The target is biogenesis of lysosome-related organelles complex 1 subunit 7, from Mesorhabditis.

Target sequence: MSQEKSSPIPSPDEVGGGSEMAAGIMAVIQPSVQLLDSQIVSTKRAQAVLAEKIQDMADLLHNLGEEPEYDLDVYTRKIDDSKRRITNAGSTLEKIHDRLSKLQREIARQVHKEKTEMTAPAPAPPKR

Starting binder sequence: MVEKEIEELIKALEESLAELEKVRKTFESSGNPFLVPLVDDAISAAKQDLSDLDELQEYLKKRRKK

The predicted pose of the binder on its target:
Amino acid sequence: MSQEKSSPIPSPDEVGGGSEMAAGIMAVIQPSVQLLDSQIVSTKRAQAVLAEKIQDMADLLHNLGEEPEYDLDVYTRKIDDSKRRITNAGSTLEKIHDRLSKLQREIARQVHKEKTEMTAPAPAPPKR
Amino acid sequence: MVEKEIEELIKALEESLAELEKVRKTFESSGNPFLVPLVDDAISAAKQDLSDLDELQEYLKKRRKK
């Protein structure tokens, strides 16, 4: 019995429409996304410092390993492995940061779109 | 020189680990399970690096003492 003709338009004061519920959800998650973006940026800075220091260590071990009293082959390989892992972590953080940036733009677009639809009784062309 | 560089590298690893732990906690709180394993891989690597540097530090101390 689908006699209800208002299926595309829900009751405005009860459900508030799908757009208003989506805007409310986006507003709730936006601070968490901003916090995570800030944390990713801070982590990327720490990773950049780490990459610099691991490279310095690799150079230092190479020079020290020229002396015959040191057998540093194991540690040189471990440092090379660490450089590779740091590079991989940085690439992962960059991918995460890119996804977060896209999510933030989508949240902003949805919030702006719904704010414009709610505040404008009729869309008007911009003044000339 | 070597000792200072090892200490600075350890400090950089510890700071990266602390930041990764914060990110992991926020991912868990936000319910985004797909990203947690990627952060865990980086956390595990940082912990392995700290262990490896502890071993290097002890090796170098023994070579200088006797």

Nothing here rests on a binding experiment; every structure and outcome is a computed prediction.

## Round 1: Y59T

Y59, in the binder's second helix, hydrogen-bonds to the backbone of target D71 and rests against L72 and Y75. What does threonine do here?

Result: Predicted binding is weaker, and the starting design remains the reference. T59 touches and hydrogen-bonds to target Y75, but is probably too short to reach the loop holding D71 and L72.

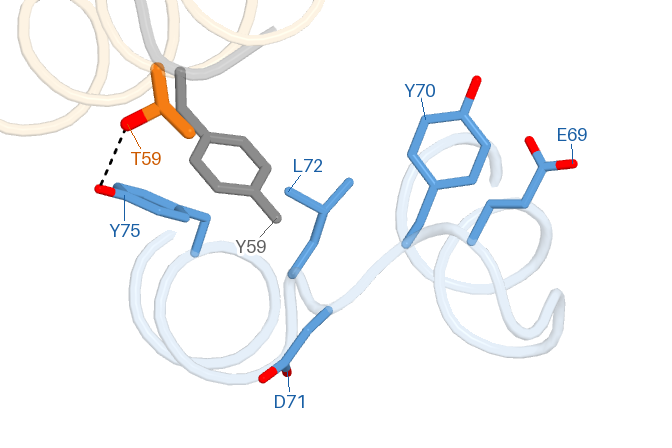
Y59T near target D71, L72 and Y75, with the old side chain gray, the new one orange and target residues blue. Throughout, dashed lines are the polar contacts of just the one model drawn; a bond that most other predictions lack is treated as absent in the text.

## Round 2: R63K

Late in the second helix, binder R63 lies against target Y70 and hydrogen-bonds to the backbone of E69. How does lysine compare?

Result: The predicted effect is positive, and R63K enters the reference. K63 keeps the charge and the same interactions, while binder S16 loses its hydrogen bond to target Q47. These contacts do not explain the gain.

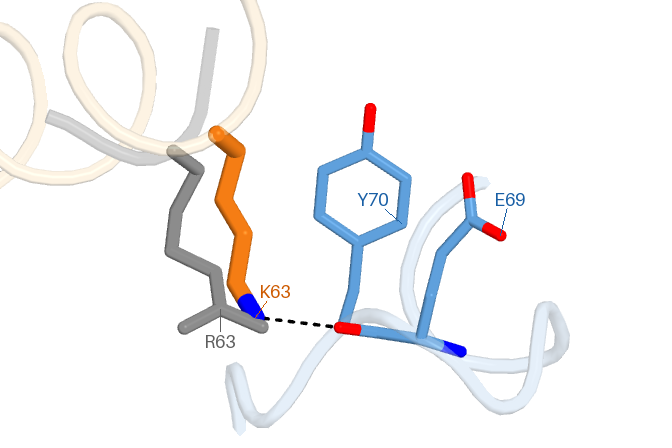
R63K beside target E69 and Y70.

## Round 3: L60A

Binder L60, in the second helix, also touches target Y70. What happens when it shrinks to alanine?

Result: L60A is predicted to diminish binding and is dropped. A60 has no lasting contact with the target, so lost nonpolar packing may be the cause, though contacts shift elsewhere too.

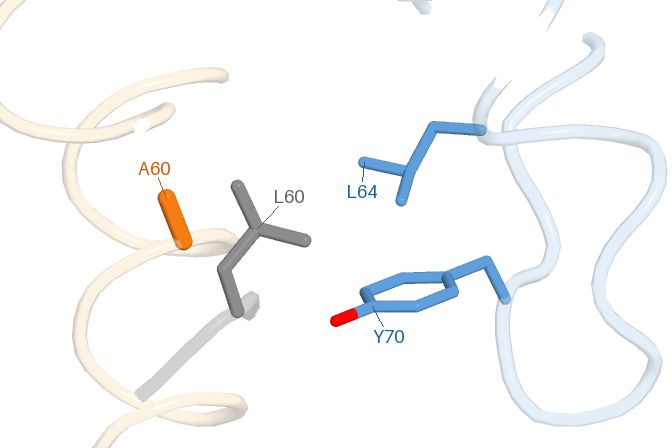
L60A with target L64 and Y70.

## Round 4: L56H

A turn earlier, binder L56 nestles against target L61 and Y75. Can histidine take its place?

Result: Predicted affinity is far lower, and leucine stays. The complex cannot be modelled reliably, so the new contacts are unknown. A polar ring plausibly fits poorly among these hydrophobic neighbors.

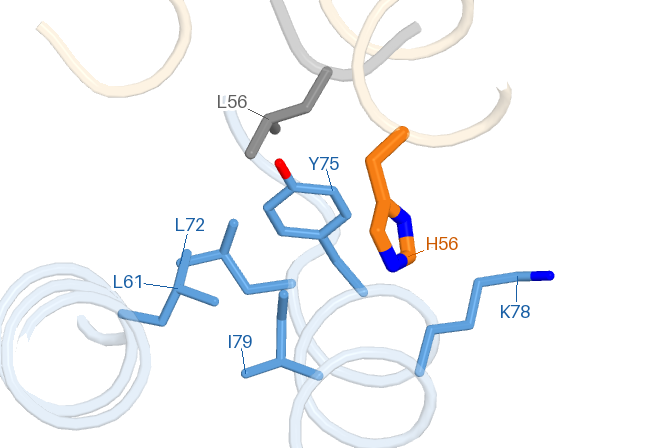
L56H among target L61, L72, Y75, K78 and I79.

## Round 5: E5P and L38A

Binder E5, early in the first helix, touches target L60 and sits near the like charge of D56. Binder L38, in the second helix, contacts target T92. What do proline at 5 and alanine at 38 do together?

Result: The pair is predicted to boost binding, and both join the reference. P5 still touches target L60, while A38 only grazes T92 and I96. Binder F27 gains contact with target I96, and binder D41 forms a salt bridge and a backbone hydrogen bond with target R85. Relief of repulsion from D56 may help, but neither replacement can be credited alone.

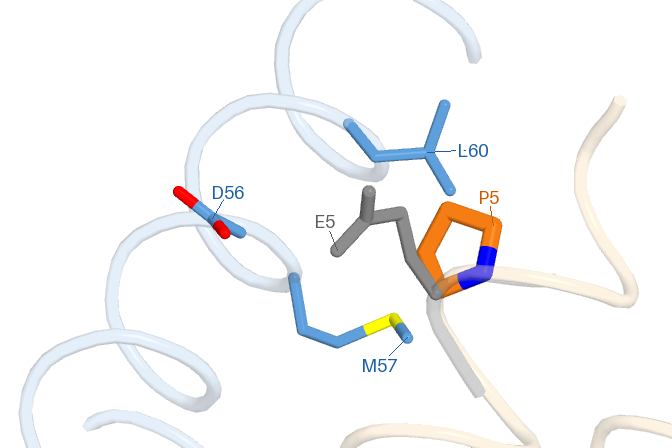
E5P near target D56, M57 and L60.

## Round 6: E8G

Binder E8, in the first helix, lies along target K53 and forms a salt bridge with it. What follows from a change to glycine?

Result: Predicted binding is about the same, and the reference stands. G8 hardly reaches K53. The salt bridge seems dispensable, perhaps because water competes for these charges.

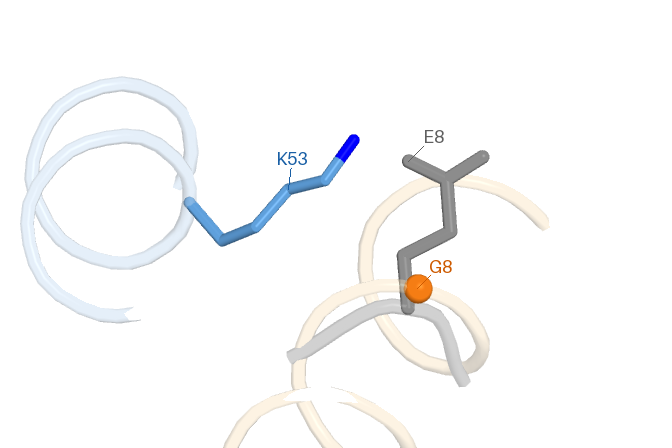
E8G opposite target K53.

## Round 7: A42I

Binder A42, in the second helix, just brushes target A89. How does the larger isoleucine fare?

Result: Predicted affinity is higher, so A42I is carried forward. I42 meets target A89, T92 and L93, probably filling a largely hydrophobic space that alanine leaves open. Binder L35, A38 and Q48 gain contact with target R99, I96 and R85, respectively. Binder D41 loses its bonds to target R85, and binder L60 leaves target Y70.

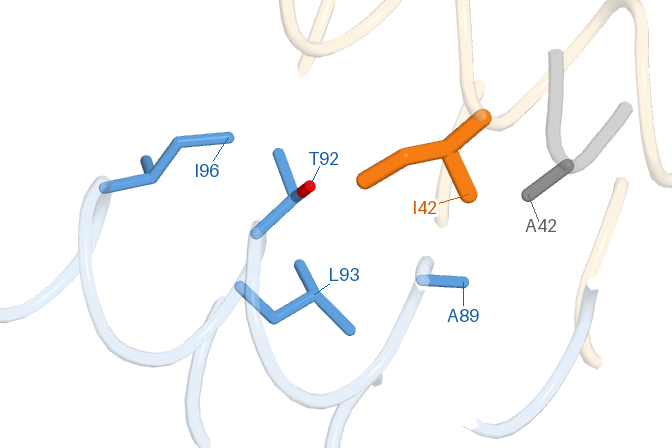
A42I with target A89, T92, L93 and I96.

## Round 8: D49Y

Midway along the second helix, binder D49 touches and hydrogen-bonds to target S82 and forms a salt bridge with R85. What is the effect of tyrosine?

Result: The predicted effect is strongly negative, and aspartate stays. Y49 contacts target S82, R85 and I86 and hydrogen-bonds to the backbone of S82 and I86, but the salt bridge is gone. Binder A38, A45 and Q48 also lose contacts, suggesting that the ring's bulk adds to the cost of losing the charge.

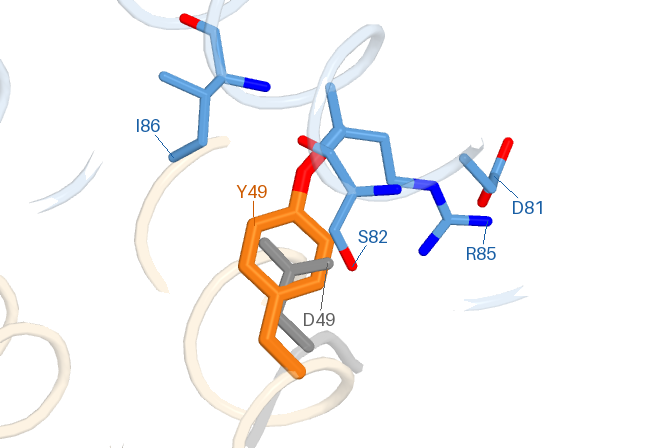
D49Y near target S82, R85 and I86.

## Round 9: E19H

Binder E19, in the first helix, hydrogen-bonds to target S42 and touches T43. Does histidine change the prediction?

Result: The predicted effect is neutral, leaving the reference as it is. H19 rests against both residues without the hydrogen bond, which either matters little or is offset by the ring's contact.

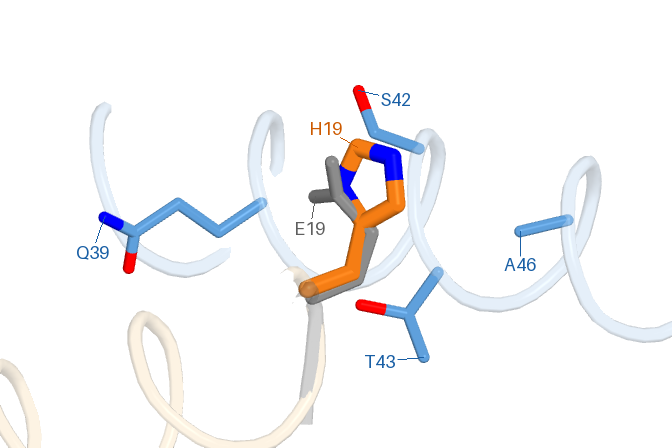
E19H facing target S42 and T43.

## Round 10: D49S

Binder D49 pairs with target S82 and R85. How does a small, polar serine do in its place?

Result: D49S is predicted to diminish binding and is not kept. S49 hydrogen-bonds to both residues but cannot form a salt bridge. Since serine and tyrosine both fall short, the negative charge opposite R85 probably matters.

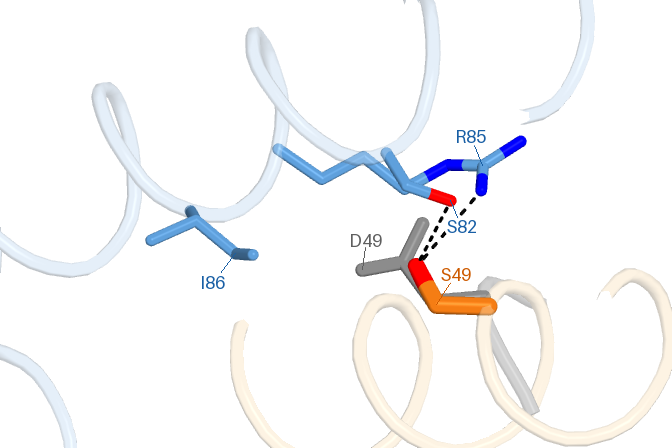
D49S with target S82, R85 and I86.

## Round 11: S16T

In the reference, binder S16 of the first helix hydrogen-bonds to target Q47. What does threonine's extra methyl group do?

Result: Predicted affinity hardly moves, and serine remains. T16 hydrogen-bonds to the backbone of target A46 instead and touches L50, apparently an even trade.

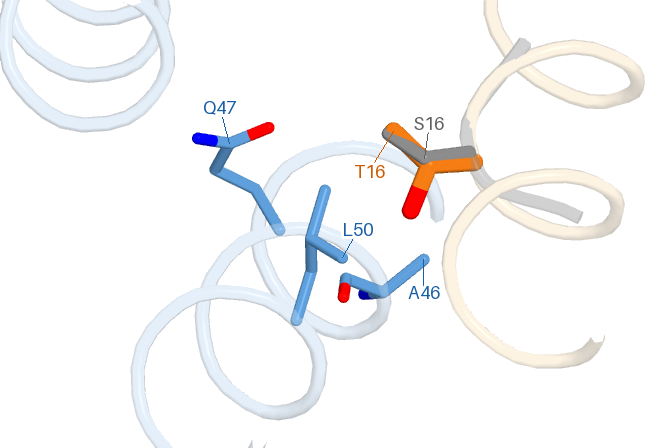
S16T near target A46, Q47 and L50.

## Round 12: L9V

Binder L9, in the first helix, sits against target K53, I54 and M57. How does the shorter valine compare?

Result: Predicted binding is essentially unchanged, so the reference holds. V9 reaches the same residues, and binder P5 and L53 gain contact with target M57 as binder L56 loses it. The patch seems to accommodate either hydrophobic side chain.

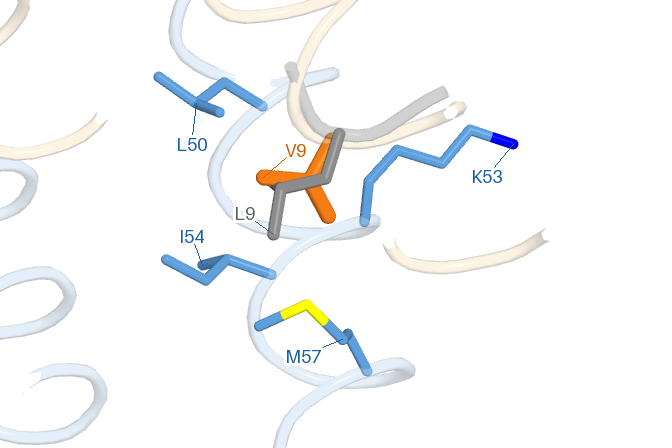
L9V with target K53, I54 and M57.

## Round 13: L20F and D49S

Binder L20, in the first helix, touches target T43, while binder D49 engages target S82 and R85. What happens with phenylalanine at 20 and serine at 49?

Result: Predicted binding is much weaker, and neither is kept. The binder shifts on the target, with F20 against T43, A46 and Q47 and S49 hydrogen-bonded only to S82. Binder E8, S16 and E19 lose their polar bonds to the target. The drop exceeds that for D49S alone, so the ring may add strain in this pairing.

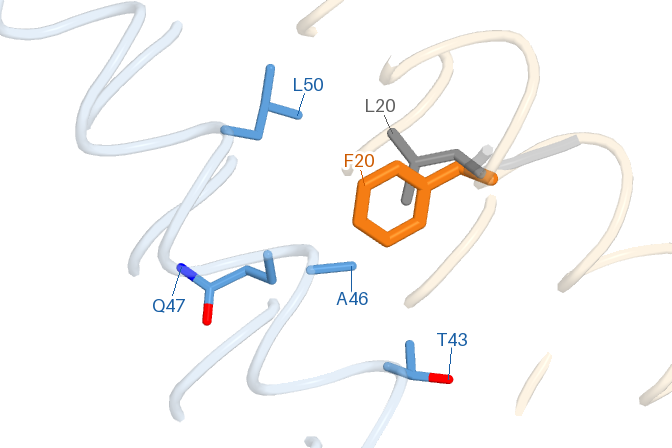
L20F near target T43, A46 and Q47, with the old binder laid onto the new pose.

## Round 14: P5E and F27Y

In the first helix, binder P5 touches target L60, and binder F27 lies against target L36 and I96. What comes of restoring glutamate at 5 while placing tyrosine at 27?

Result: The predicted effect is negative, and the reference is retained. Both new residues keep the same partners, so the contacts offer no explanation. A charge or a hydroxyl beside hydrophobic residues could be costly, but the two are not separated here.

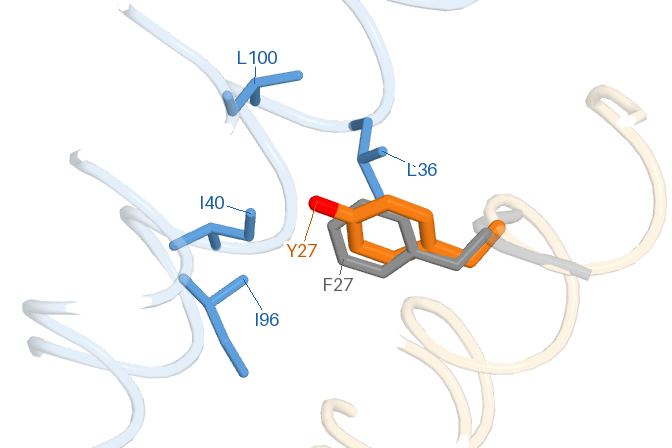
F27Y with target L36, I40, I96 and L100.

## Round 15: L20F

Binder L20 contacts target T43. What does phenylalanine do when binder D49 is left in place?

Result: Predicted affinity is about level, and leucine stays. F20 reaches target T43, Q47 and L93, while binder I42 loses L93 and binder L35 and A38 lose contacts too. These changes may cancel out. The large drop in round 13 thus appears to depend on the combination with D49S.

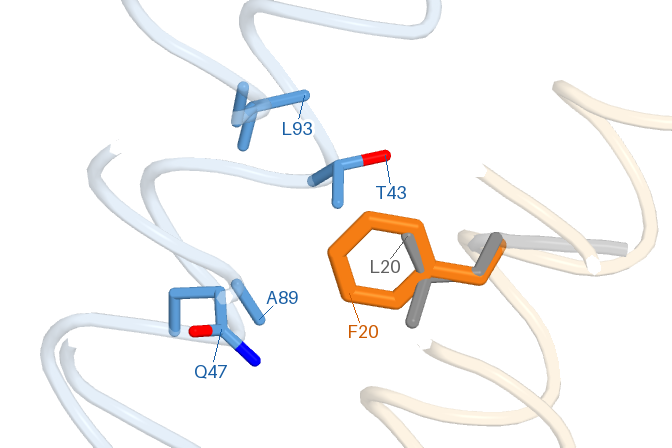
L20F near target T43, Q47 and L93.

## Round 16: I6F

Binder I6, in the first helix, leans on target M57. How does an aromatic ring fare here?

Result: The predicted effect is negligible, and I6F is set aside. F6 also contacts M57 and finds no new partner, suggesting that either hydrophobic side chain serves.

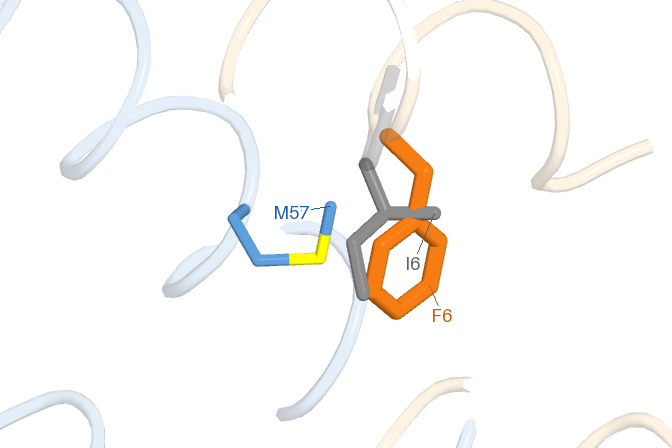
I6F against target M57.

## Round 17: V2P

At the start of the first helix, binder V2 touches target L60 and L64. What does proline do?

Result: Predicted binding is much the same, so valine remains. P2 keeps both contacts. Proline is generally tolerated in a helix's first turn, which may explain the lack of a penalty.

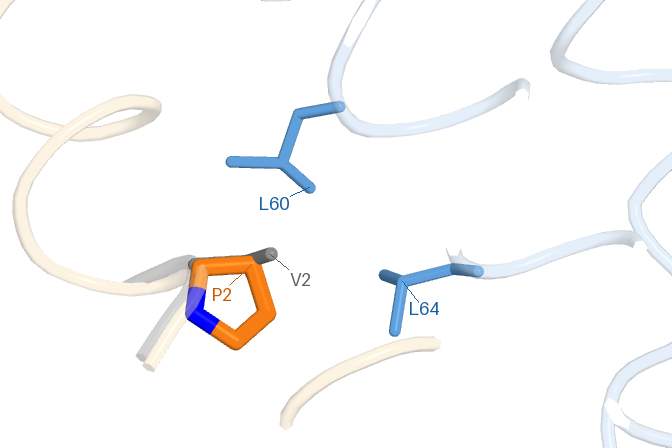
V2P beside target L60 and L64.

## Round 18: A38L and Y59W

Binder A38 now contacts target I96, while binder Y59 touches target L72 and Y75 and hydrogen-bonds to the D71 backbone. What follows from enlarging both, to leucine and tryptophan?

Result: Predicted affinity shows no clear change, and neither is adopted. L38 touches target T92 and I96, and W59 covers D71, L72 and Y75 without the hydrogen bond. Binder K63 trades its hold on target Y70 and the E69 backbone for a salt bridge with E69. Each replacement may be neutral, or they may offset each other.

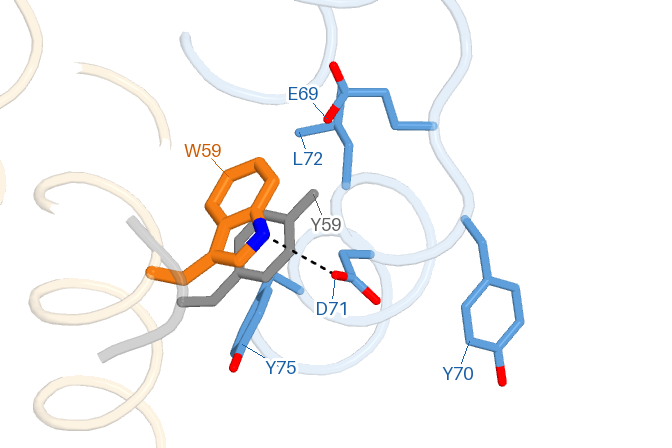
Y59W along target residues E69 to L72 and Y75.

## Round 19: A45D

Binder A45, in the second helix, lies against target R85. What does an aspartate do beside this positive charge?

Result: The predicted effect is neutral, and alanine stays. D45 touches R85 but forms no salt bridge, perhaps because of its geometry or because binder D49 already pairs with that arginine.

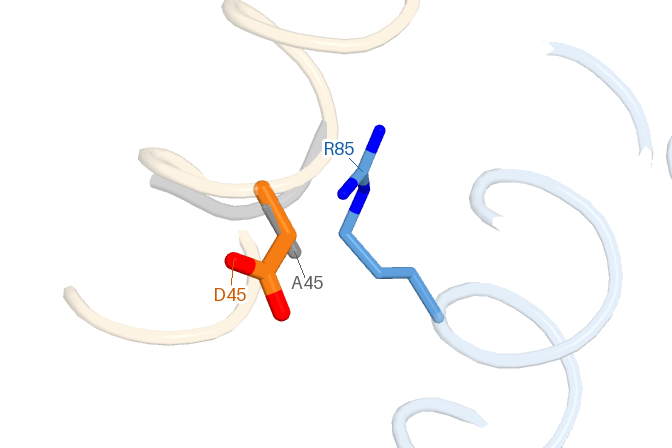
A45D next to target R85.

## What this target wants

The best design is the reference from round 7, carrying E5P, L38A, A42I and R63K. Its predicted binding is far stronger than the starting design's, and its interface is modelled with confidence.

Final binder sequence: MVEKPIEELIKALEESLAELEKVRKTFESSGNPFLVPAVDDIISAAKQDLSDLDELQEYLKKKRKK

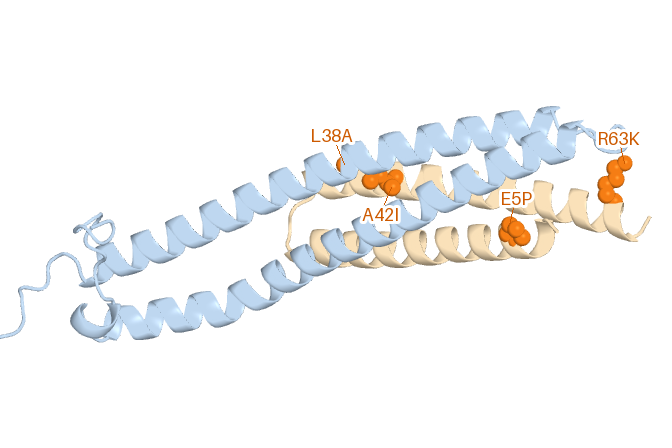
The final complex, with the target pale blue, the binder pale orange and side chains that differ from the start as orange spheres.

The clearest preferences lie along the binder's second helix. The predictions favor a hydrophobic side chain such as isoleucine at 42, against target A89, T92 and L93, and aspartate at 49, facing target S82 and R85. Farther along, they favor leucine at 56 against target L61 and Y75, a large aromatic at 59 reaching the target loop around L72, leucine over alanine at 60, and lysine over arginine at 63.

The binder's first helix supplies nonpolar contact through positions 2, 6, 9, 20 and 27. Single replacements at 2, 6, 8, 9, 16, 19 and 20 leave predicted binding about the same. Proline at 5 and alanine at 38 are favored as a pair, with their separate roles unresolved.

The predictions argue most strongly against histidine at binder position 56, tyrosine at 49, and L20F combined with D49S. They also disfavor serine alone at 49, threonine at 59, and P5E together with F27Y.